Target, an HPt domain-containing protein from Aliidiomarina: MQGKDAQLDTELLQQYVEILGKEGIAASFITFESMCPQYLQELHGLMGLENETAIRQCAHKMKGSCRSLGFIRLGQSMEVIEKEQWTMAQLEARVSAWGPMMHEDIAAAKAWLANQT

Starting design, a 64-residue minibinder: SEEIVEKVKELFERLEENGVSPDEAEQVKNAIIHSLERRGYDEAELFYLKESVEDIFEEYAEES

Predicted structure:
């Protein structure tokens, strides 16, 4: 079982490889990577409006995209925004950290996939 | 074949363990169906596989 701070759910990714093939899951990583700037732009806009309900709804959507592809810690970070209490300063810090973490974890997923036979 | 249906069942069990909502799981179901359509199954077998995957998703959505 993967811990909640792990980067990747490699058991899930292995199941995707078996069902979709390496090219299928690679396409999903590319789609996710292209969606992340849009998610972050939406989230930053909502933060500027201080619309807490919409922020939590956006985080919920981002969490689902992460978990469906096995991005464990990316999803956990969005769950914190969705379900916990935070100040706007804490929210800003978390969102700022999420971008670099997202790039790192996508790179890890692509590297993992390249080593699958 | 029956092997791929079992693998899809196992995948959706893993999605449940990860807390994936029915809305997110529907996108996974659609990706699986799209992949099956490219594999060269005959029409009858493809229909059976797609129906099986749809049934797996529907059960997931009812339980989630």
């Amino acid at each position: 079982m993967q811990g909640k701070d792990a980067q990747l759910d490699t058991e899930l990714l292995q199941q995707y490889v078996e069902i979709l093939g390496k090219e299928g899951i690679a396409a999903s990583f590319i789609t996710f990577e292209s969606m992340c700037p849009q998610y972050l732009q939406e989230l930053h806009g909502l933060m500027g409006l201080e619309n807490e309900t919409a922020i939590r709804q956006c985080a919920h959507k981002m969490k689902g995209s992460c978990r469906s592809l096995g991005f464990i810690r990316l999803g956990q970070s969005m769950e914190v925004i969705e379900k916990e209490q935070w100040t706007m300063a804490q929210l800003e810090a978390r969102v700022s950290a999420w971008g670099p973490m997202m790039h790192e974890d996508i790179a890890a997923a692509k590297a993992w996939l390249a080593n699958q036979t | 074949s029956e092997e791929i249906v079992e693998k899809v069942k196992e995948l959706f069990e893993r999605l449940e363990e990860n807390g994936v909502s029915p809305d997110e799981a529907e996108q996974v179901k659609n990706a699986i169906i799209h992949s099956l359509e490219r594999r060269g199954y005959d029409e009858a077998e493809l229909f059976y596989l797609k129906e099986s995957v749809e049934d797996i998703f529907e059960e997931y959505a009812e339980e989630s």

The target site is mostly helical. Leu12, Tyr16, Ile19, Leu20 and Leu69 provide a largely hydrophobic surface, accompanied by acidic Asp9, Glu11 and Glu18 and a stretch containing Gly64, Ser65, Arg67 and Ser68. The binder meets it with helices 1 and 2 and their connecting loop. All structures and binding outcomes here are computed, not measured.

## Variant 1

Changing Leu11 to Ile, Arg14 to Met, Glu17 to Gln and Val20 to Thr seems to diminish predicted affinity greatly. In the starting binder, Leu11 rests against target Tyr16 and Ile19, Arg14 forms salt bridges with target Asp9 and Glu11, Glu17 grazes target Met1, and Val20 meets target Arg67 and Ser68. Methionine cannot keep those salt bridges, but the variant has no reliable modelled placement, and no single change can be blamed. The start remains the working design.

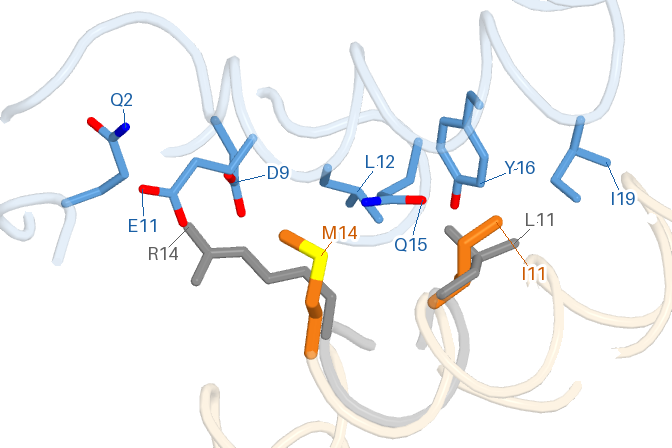
Arg14 to Met and Leu11 to Ile, with old side chains gray, new ones orange, and target residues including Asp9, Glu11 and Tyr16 blue. The close-ups each come from a single predicted structure, whose polar contacts are dashed; only those that persist from model to model count as bonds in the text.

## Variant 2

In the Arg39 to Met variant, predicted binding is weaker than in the working design. This helix 2 position trades a hydrogen bond to the backbone of target Ile19 for packing against target Leu20. The nonpolar contact apparently does not repay the lost bond, and the change is dropped.

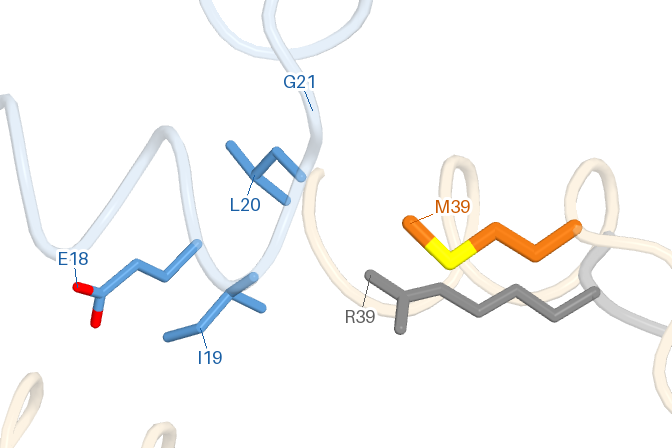
Arg39 to Met beside target Ile19 and Leu20.

## Variant 3

Versus the working design, the combination of Gln27 to Leu, Val28 to Arg, Leu36 to Phe and Arg39 to Met is predicted to bind better. Binder Val28 lay against target Tyr16, whereas Arg28 hydrogen-bonds to target Ser28 and packs against Ser68 and Leu69. Binder Phe36 reaches target Ile19 and Leu20, where leucine made no lasting contact. Binder Met39 again trades the backbone bond for target Leu20, and position 27 stays unengaged.

Broader hydrophobic coverage may explain the gain, though no change is isolated and Met39 alone was unfavorable. All four enter the working design.

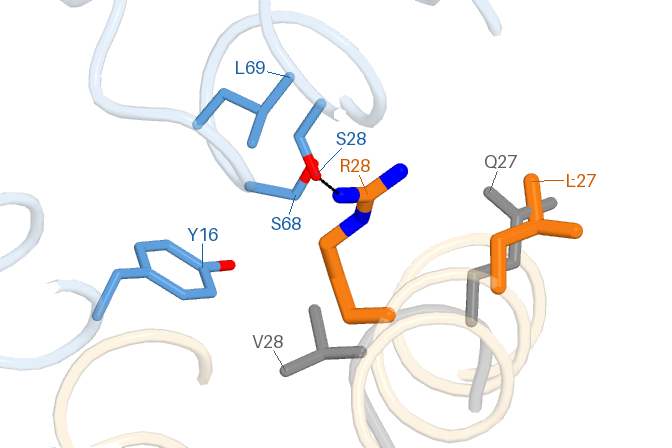
Val28 to Arg and Gln27 to Leu, with target Tyr16, Ser28, Ser68 and Leu69.

## Variant 4

The modelled interface after Leu11 to Met is plausibly far less stable. On helix 1, methionine keeps target Tyr16 and Ile19 but exchanges Leu12 for Gln15, and binder Arg28 loses its hydrogen bond to target Ser28. Both side chains are hydrophobic, so the branched shape of leucine probably matters. Leu11 stays.

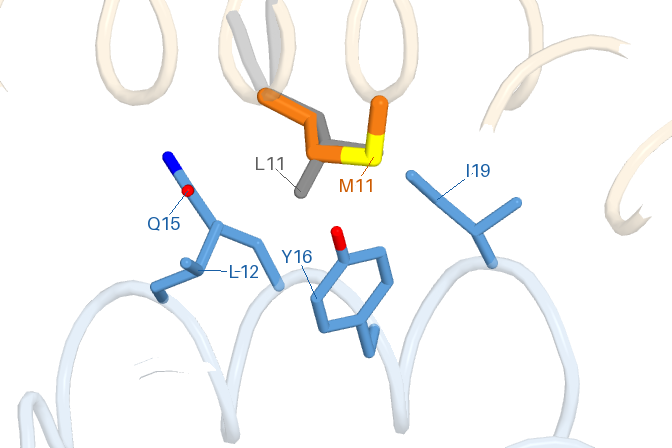
Leu11 to Met among target Leu12, Gln15, Tyr16 and Ile19.

## Variant 5

Under Glu10 to Phe, Leu11 to His, Glu24 to Arg and Phe36 to Ile, predicted affinity moves sharply downward. The binder docks differently: its residues 10 and 11 leave the target helix bearing Gln15 and Tyr16, and His11 instead meets target Gly48 and hydrogen-bonds to Glu50. Binder position 24 loses target Gly64, Ser65 and Ser68, while position 36 loses target Ile19 and Leu20. The new contacts appear a poor substitute for the hydrophobic patch, and the set is discarded.

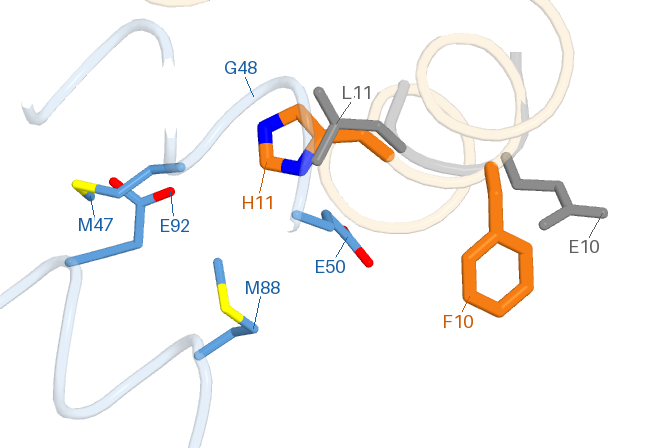
Leu11 to His and Glu10 to Phe near target Gly48 and Glu50, with the old binder laid onto the new pose.

## Variant 6

Together, Val8 to Gly, Glu10 to Asp, Leu11 to Met and Leu15 to Tyr seem to diminish predicted affinity severely. No dependable bound arrangement emerges. In the working design, Val8 touches target Ile19, Glu10 makes a backbone hydrogen bond with target Gln15, and Leu15 touches target Leu12 and Ser68. Glycine removes packing and tends to loosen helices, but Met11 was already very costly alone. None is kept.

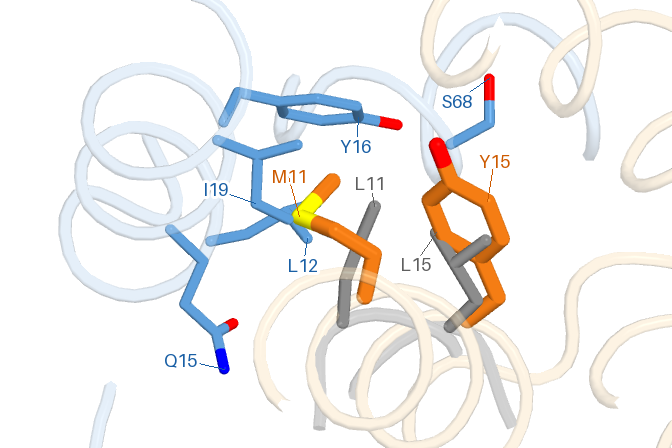
Leu11 to Met and Leu15 to Tyr, laid onto the earlier pose near target Leu12, Tyr16 and Ser68.

## Variant 7

In the Ala31 to Ile variant, predicted binding is stronger than in the working design. Alanine had no consistent contact from helix 2, whereas isoleucine reaches target Tyr16, Ser68 and Leu69, probably filling unused space with nonpolar surface.

The binder also shifts. Its Glu24 gains a salt bridge with target Arg67, its Leu27 meets target Gly64, and its Leu11 adds target Gln15. Binder Arg14 and Leu15 withdraw from target Leu12, and Leu15 from target Ser68 too. Ile31 joins the working design.

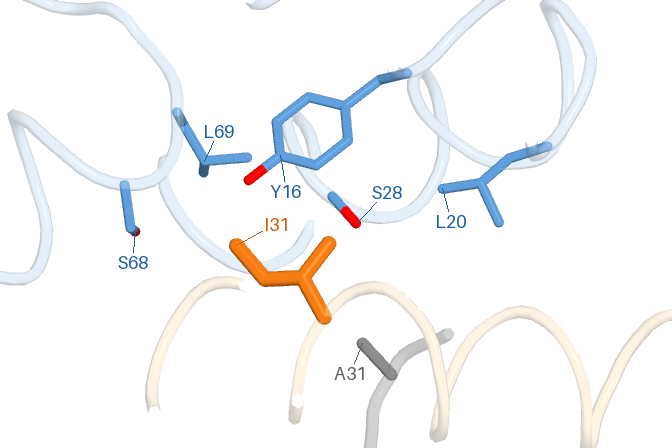
Ala31 to Ile facing target Tyr16, Ser68 and Leu69.

## Variant 8

Versus the working design, Arg38 to Tyr is predicted to bind worse. The helix 2 arginine only brushes target Gly24, Ala27 and Ser28, and tyrosine holds no persistent contact. Binder Leu11 also loses target Leu12, but these small differences do not clearly explain the decline. Arg38 stays.

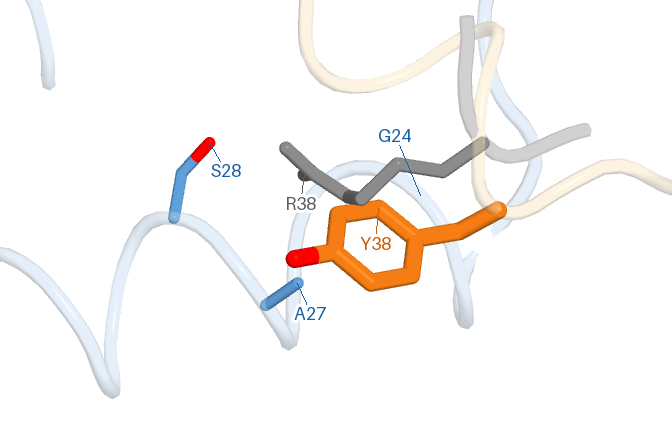
Arg38 to Tyr near target Gly24, Ala27 and Ser28.

## Variant 9

The modelled interface after Glu10 to Arg is plausibly about as stable as before. Either side chain merely grazes target Gln15, suggesting that this helix 1 position is too peripheral for charge reversal to matter. Binder Ser35 gains a hydrogen bond to the backbone of target Gly24 without evident benefit. The working design keeps Glu10.

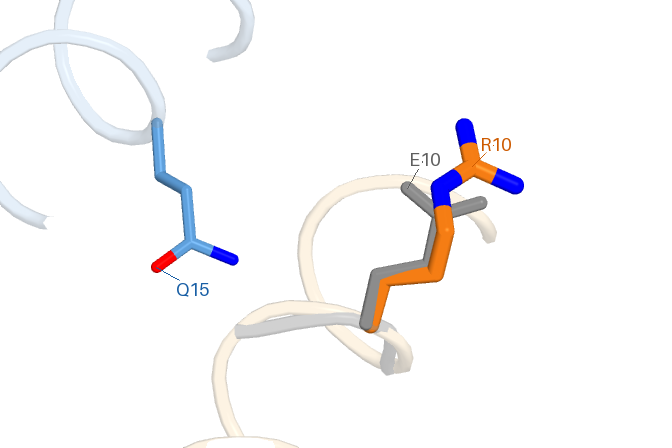
Glu10 to Arg beside target Gln15.

## Variant 10

Under Leu11 to Glu, Arg14 to Lys, Ile31 to Ala and Ser35 to Ala, computed affinity falls steeply. The binder cannot be placed with confidence. Its Glu11 would bring charge against target Leu12, Tyr16 and Ile19, and its Ala31 undoes the earlier packing gain. Either could contribute, as could shortening the side chains that met target Asp9 and Glu11 (position 14) and Leu20 (position 35). The set is dropped.

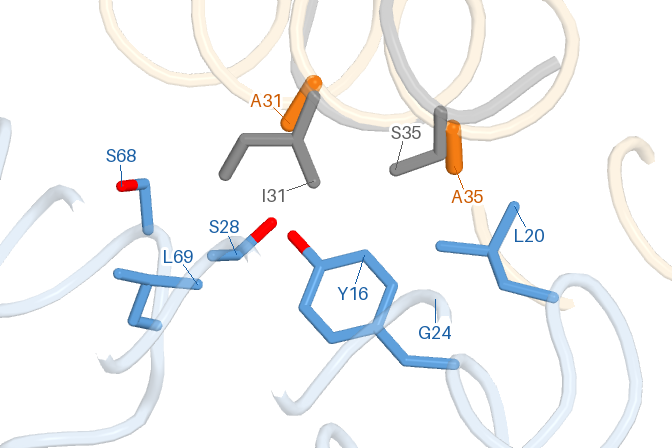
Ile31 to Ala and Ser35 to Ala, laid onto the earlier pose near target Tyr16, Leu20 and Leu69.

## Variant 11

Lys7 to Tyr seems to diminish predicted affinity greatly. The helix 1 lysine lies along target Glu18 and Ile19 and forms a salt bridge with Glu18. Tyrosine keeps only the Glu18 packing, and binder Leu11 loses target Leu12. Lysine likely suits this spot by combining a nonpolar stem with a positive tip, and it is retained.

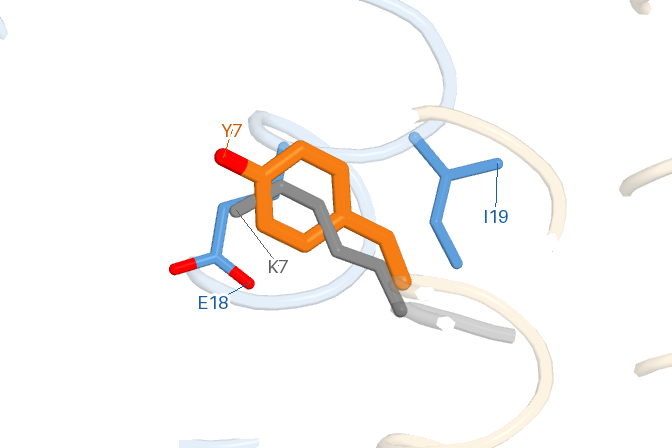
Lys7 to Tyr beside target Glu18 and Ile19.

## Variant 12

With Ile4 to Val, Arg14 to Met, Arg28 to Tyr and Phe36 to Leu, predicted binding is weaker than in the working design. Binder Met14 touches target Gln15 but forfeits the salt bridges to Asp9 and Glu11, and binder Leu36 keeps target Leu20 but loses Ile19. Binder Tyr28 preserves the hydrogen bond that Arg28 now makes to the backbone of target Arg67, adding target Leu12 and Ser68. Position 4 remains marginal. The losses apparently outweigh the additions, which include hydrogen bonds from binder Ser35, and nothing is carried forward.

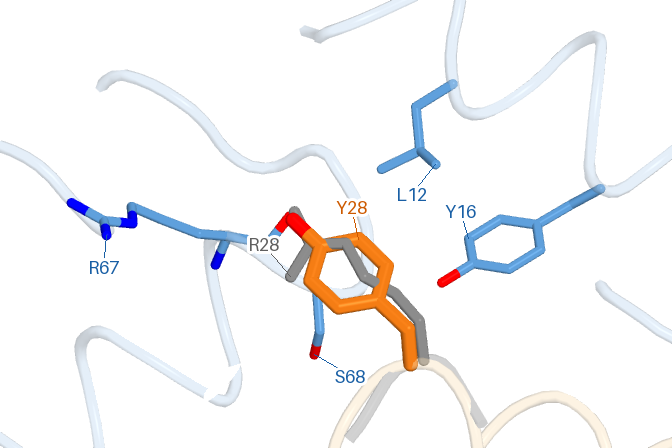
Arg28 to Tyr with target Leu12, Tyr16, Arg67 and Ser68.

## Variant 13

Versus the working design, Glu10 to Gln is expected to bind about equally well. Contact with target Gln15 remains faint. Negative, positive and neutral side chains thus perform similarly here, consistent with a position outside the interface core. Glu10 stays.

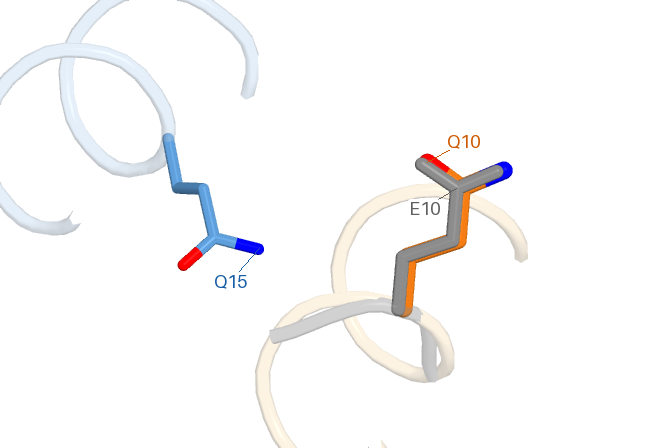
Glu10 to Gln beside target Gln15.

## Variant 14

The modelled interface after Leu11 to Gln, Glu24 to Asp, Ile32 to Met and Phe36 to Trp is plausibly much less stable. With no trustworthy complex, explanations rest on the old contacts. Binder Gln11 would put a polar amide on the hydrophobic patch, and the shorter Asp24 might miss target Arg67. Binder Met32 and Trp36 would reshape the packing over target Tyr16, Ile19 and Leu20. All are discarded.

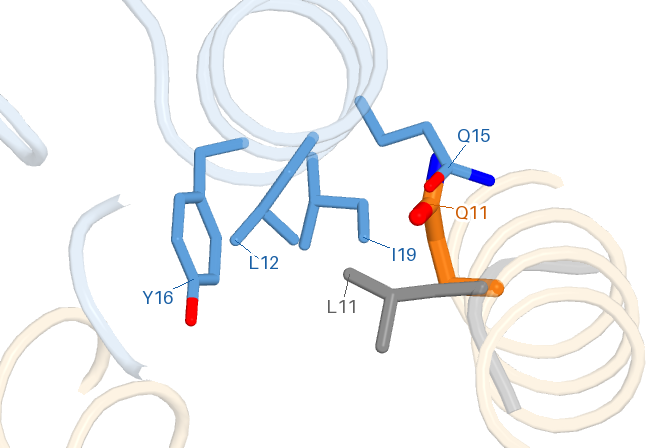
Leu11 to Gln, laid onto the earlier pose among target Leu12, Gln15, Tyr16 and Ile19.

## Variant 15

Under Val8 to Ala, Glu10 to Trp, Glu24 to Arg and Met39 to Arg, predicted affinity moves far downward. The binding geometry is again uncertain. Binder Arg24 would face a like charge in target Arg67, while binder Ala8 and Arg39 could weaken packing against target Ile19 and Leu20, respectively. These effects cannot be separated from that of the bulky Trp10, and the working design stands.

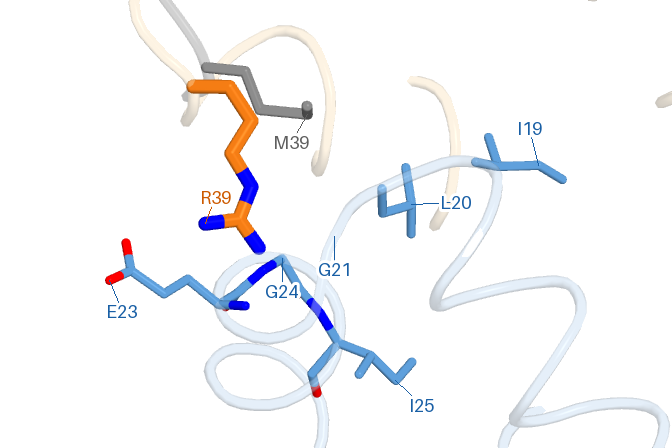
Met39 to Arg, laid onto the earlier pose near target Ile19, Leu20 and Glu23.

## Variant 16

Leu27 to Phe seems to diminish predicted affinity. On helix 2, the ring keeps leucine's contacts with target Gly64 and Ser68 and adds Ser65, but binder Arg14 loses its salt bridge to target Asp9. Extra bulk here may disturb the fit elsewhere, so a wider local contact need not help. Leu27 stays.

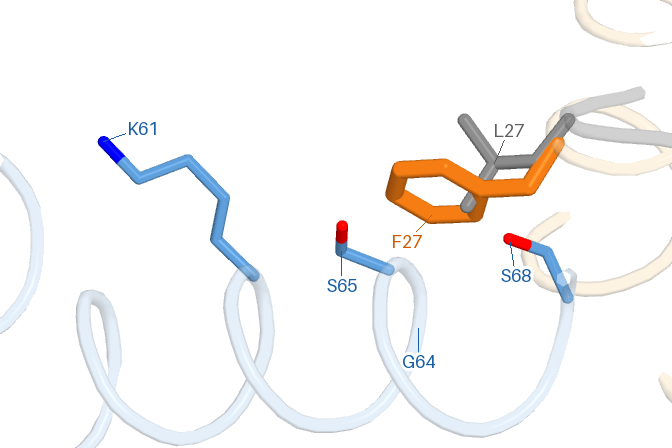
Leu27 to Phe against target Gly64, Ser65 and Ser68.

## Resulting design and target preferences

The best design is variant 7, which carries Gln27 to Leu, Val28 to Arg, Ala31 to Ile, Leu36 to Phe and Arg39 to Met, all on helix 2. It is predicted to bind far better than the start, with a confidently modelled interface.

Its sequence: SEEIVEKVKELFERLEENGVSPDEAELRKNIIIHSFERMGYDEAELFYLKESVEDIFEEYAEES

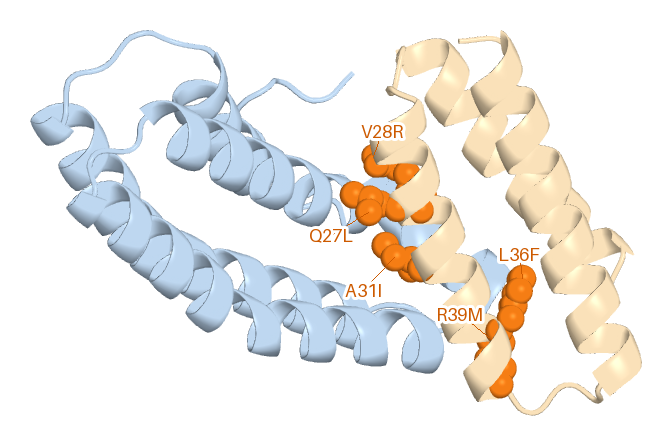
The whole complex, with the target pale blue, the binder pale orange and side chains that differ from the start as orange spheres.

The predictions favor a binder that covers target Leu12, Tyr16, Ile19, Leu20 and Leu69 with well-fitted nonpolar side chains. Single changes support leucine at binder position 11 and isoleucine at 31, plus leucine over phenylalanine at 27, opposite target Gly64. Binder Val8, Ile32, Phe36 and Met39 extend the cover, and Arg28 bonds to the target backbone, although their individual benefits are not established.

Around this core, the predictions favor complementary charges: binder Lys7 against target Glu18, binder Arg14 against target Asp9 and Glu11, and binder Glu24 against target Arg67. Of these, only Lys7 is tested alone. Binder position 10 tolerates Glu, Gln or Arg, while 38 does better with Arg than Tyr. The modelled outcomes argue against replacing binder Leu11, even with methionine, against removing or reversing the paired charges, and against adding aromatic bulk at binder positions 7, 27 and 38.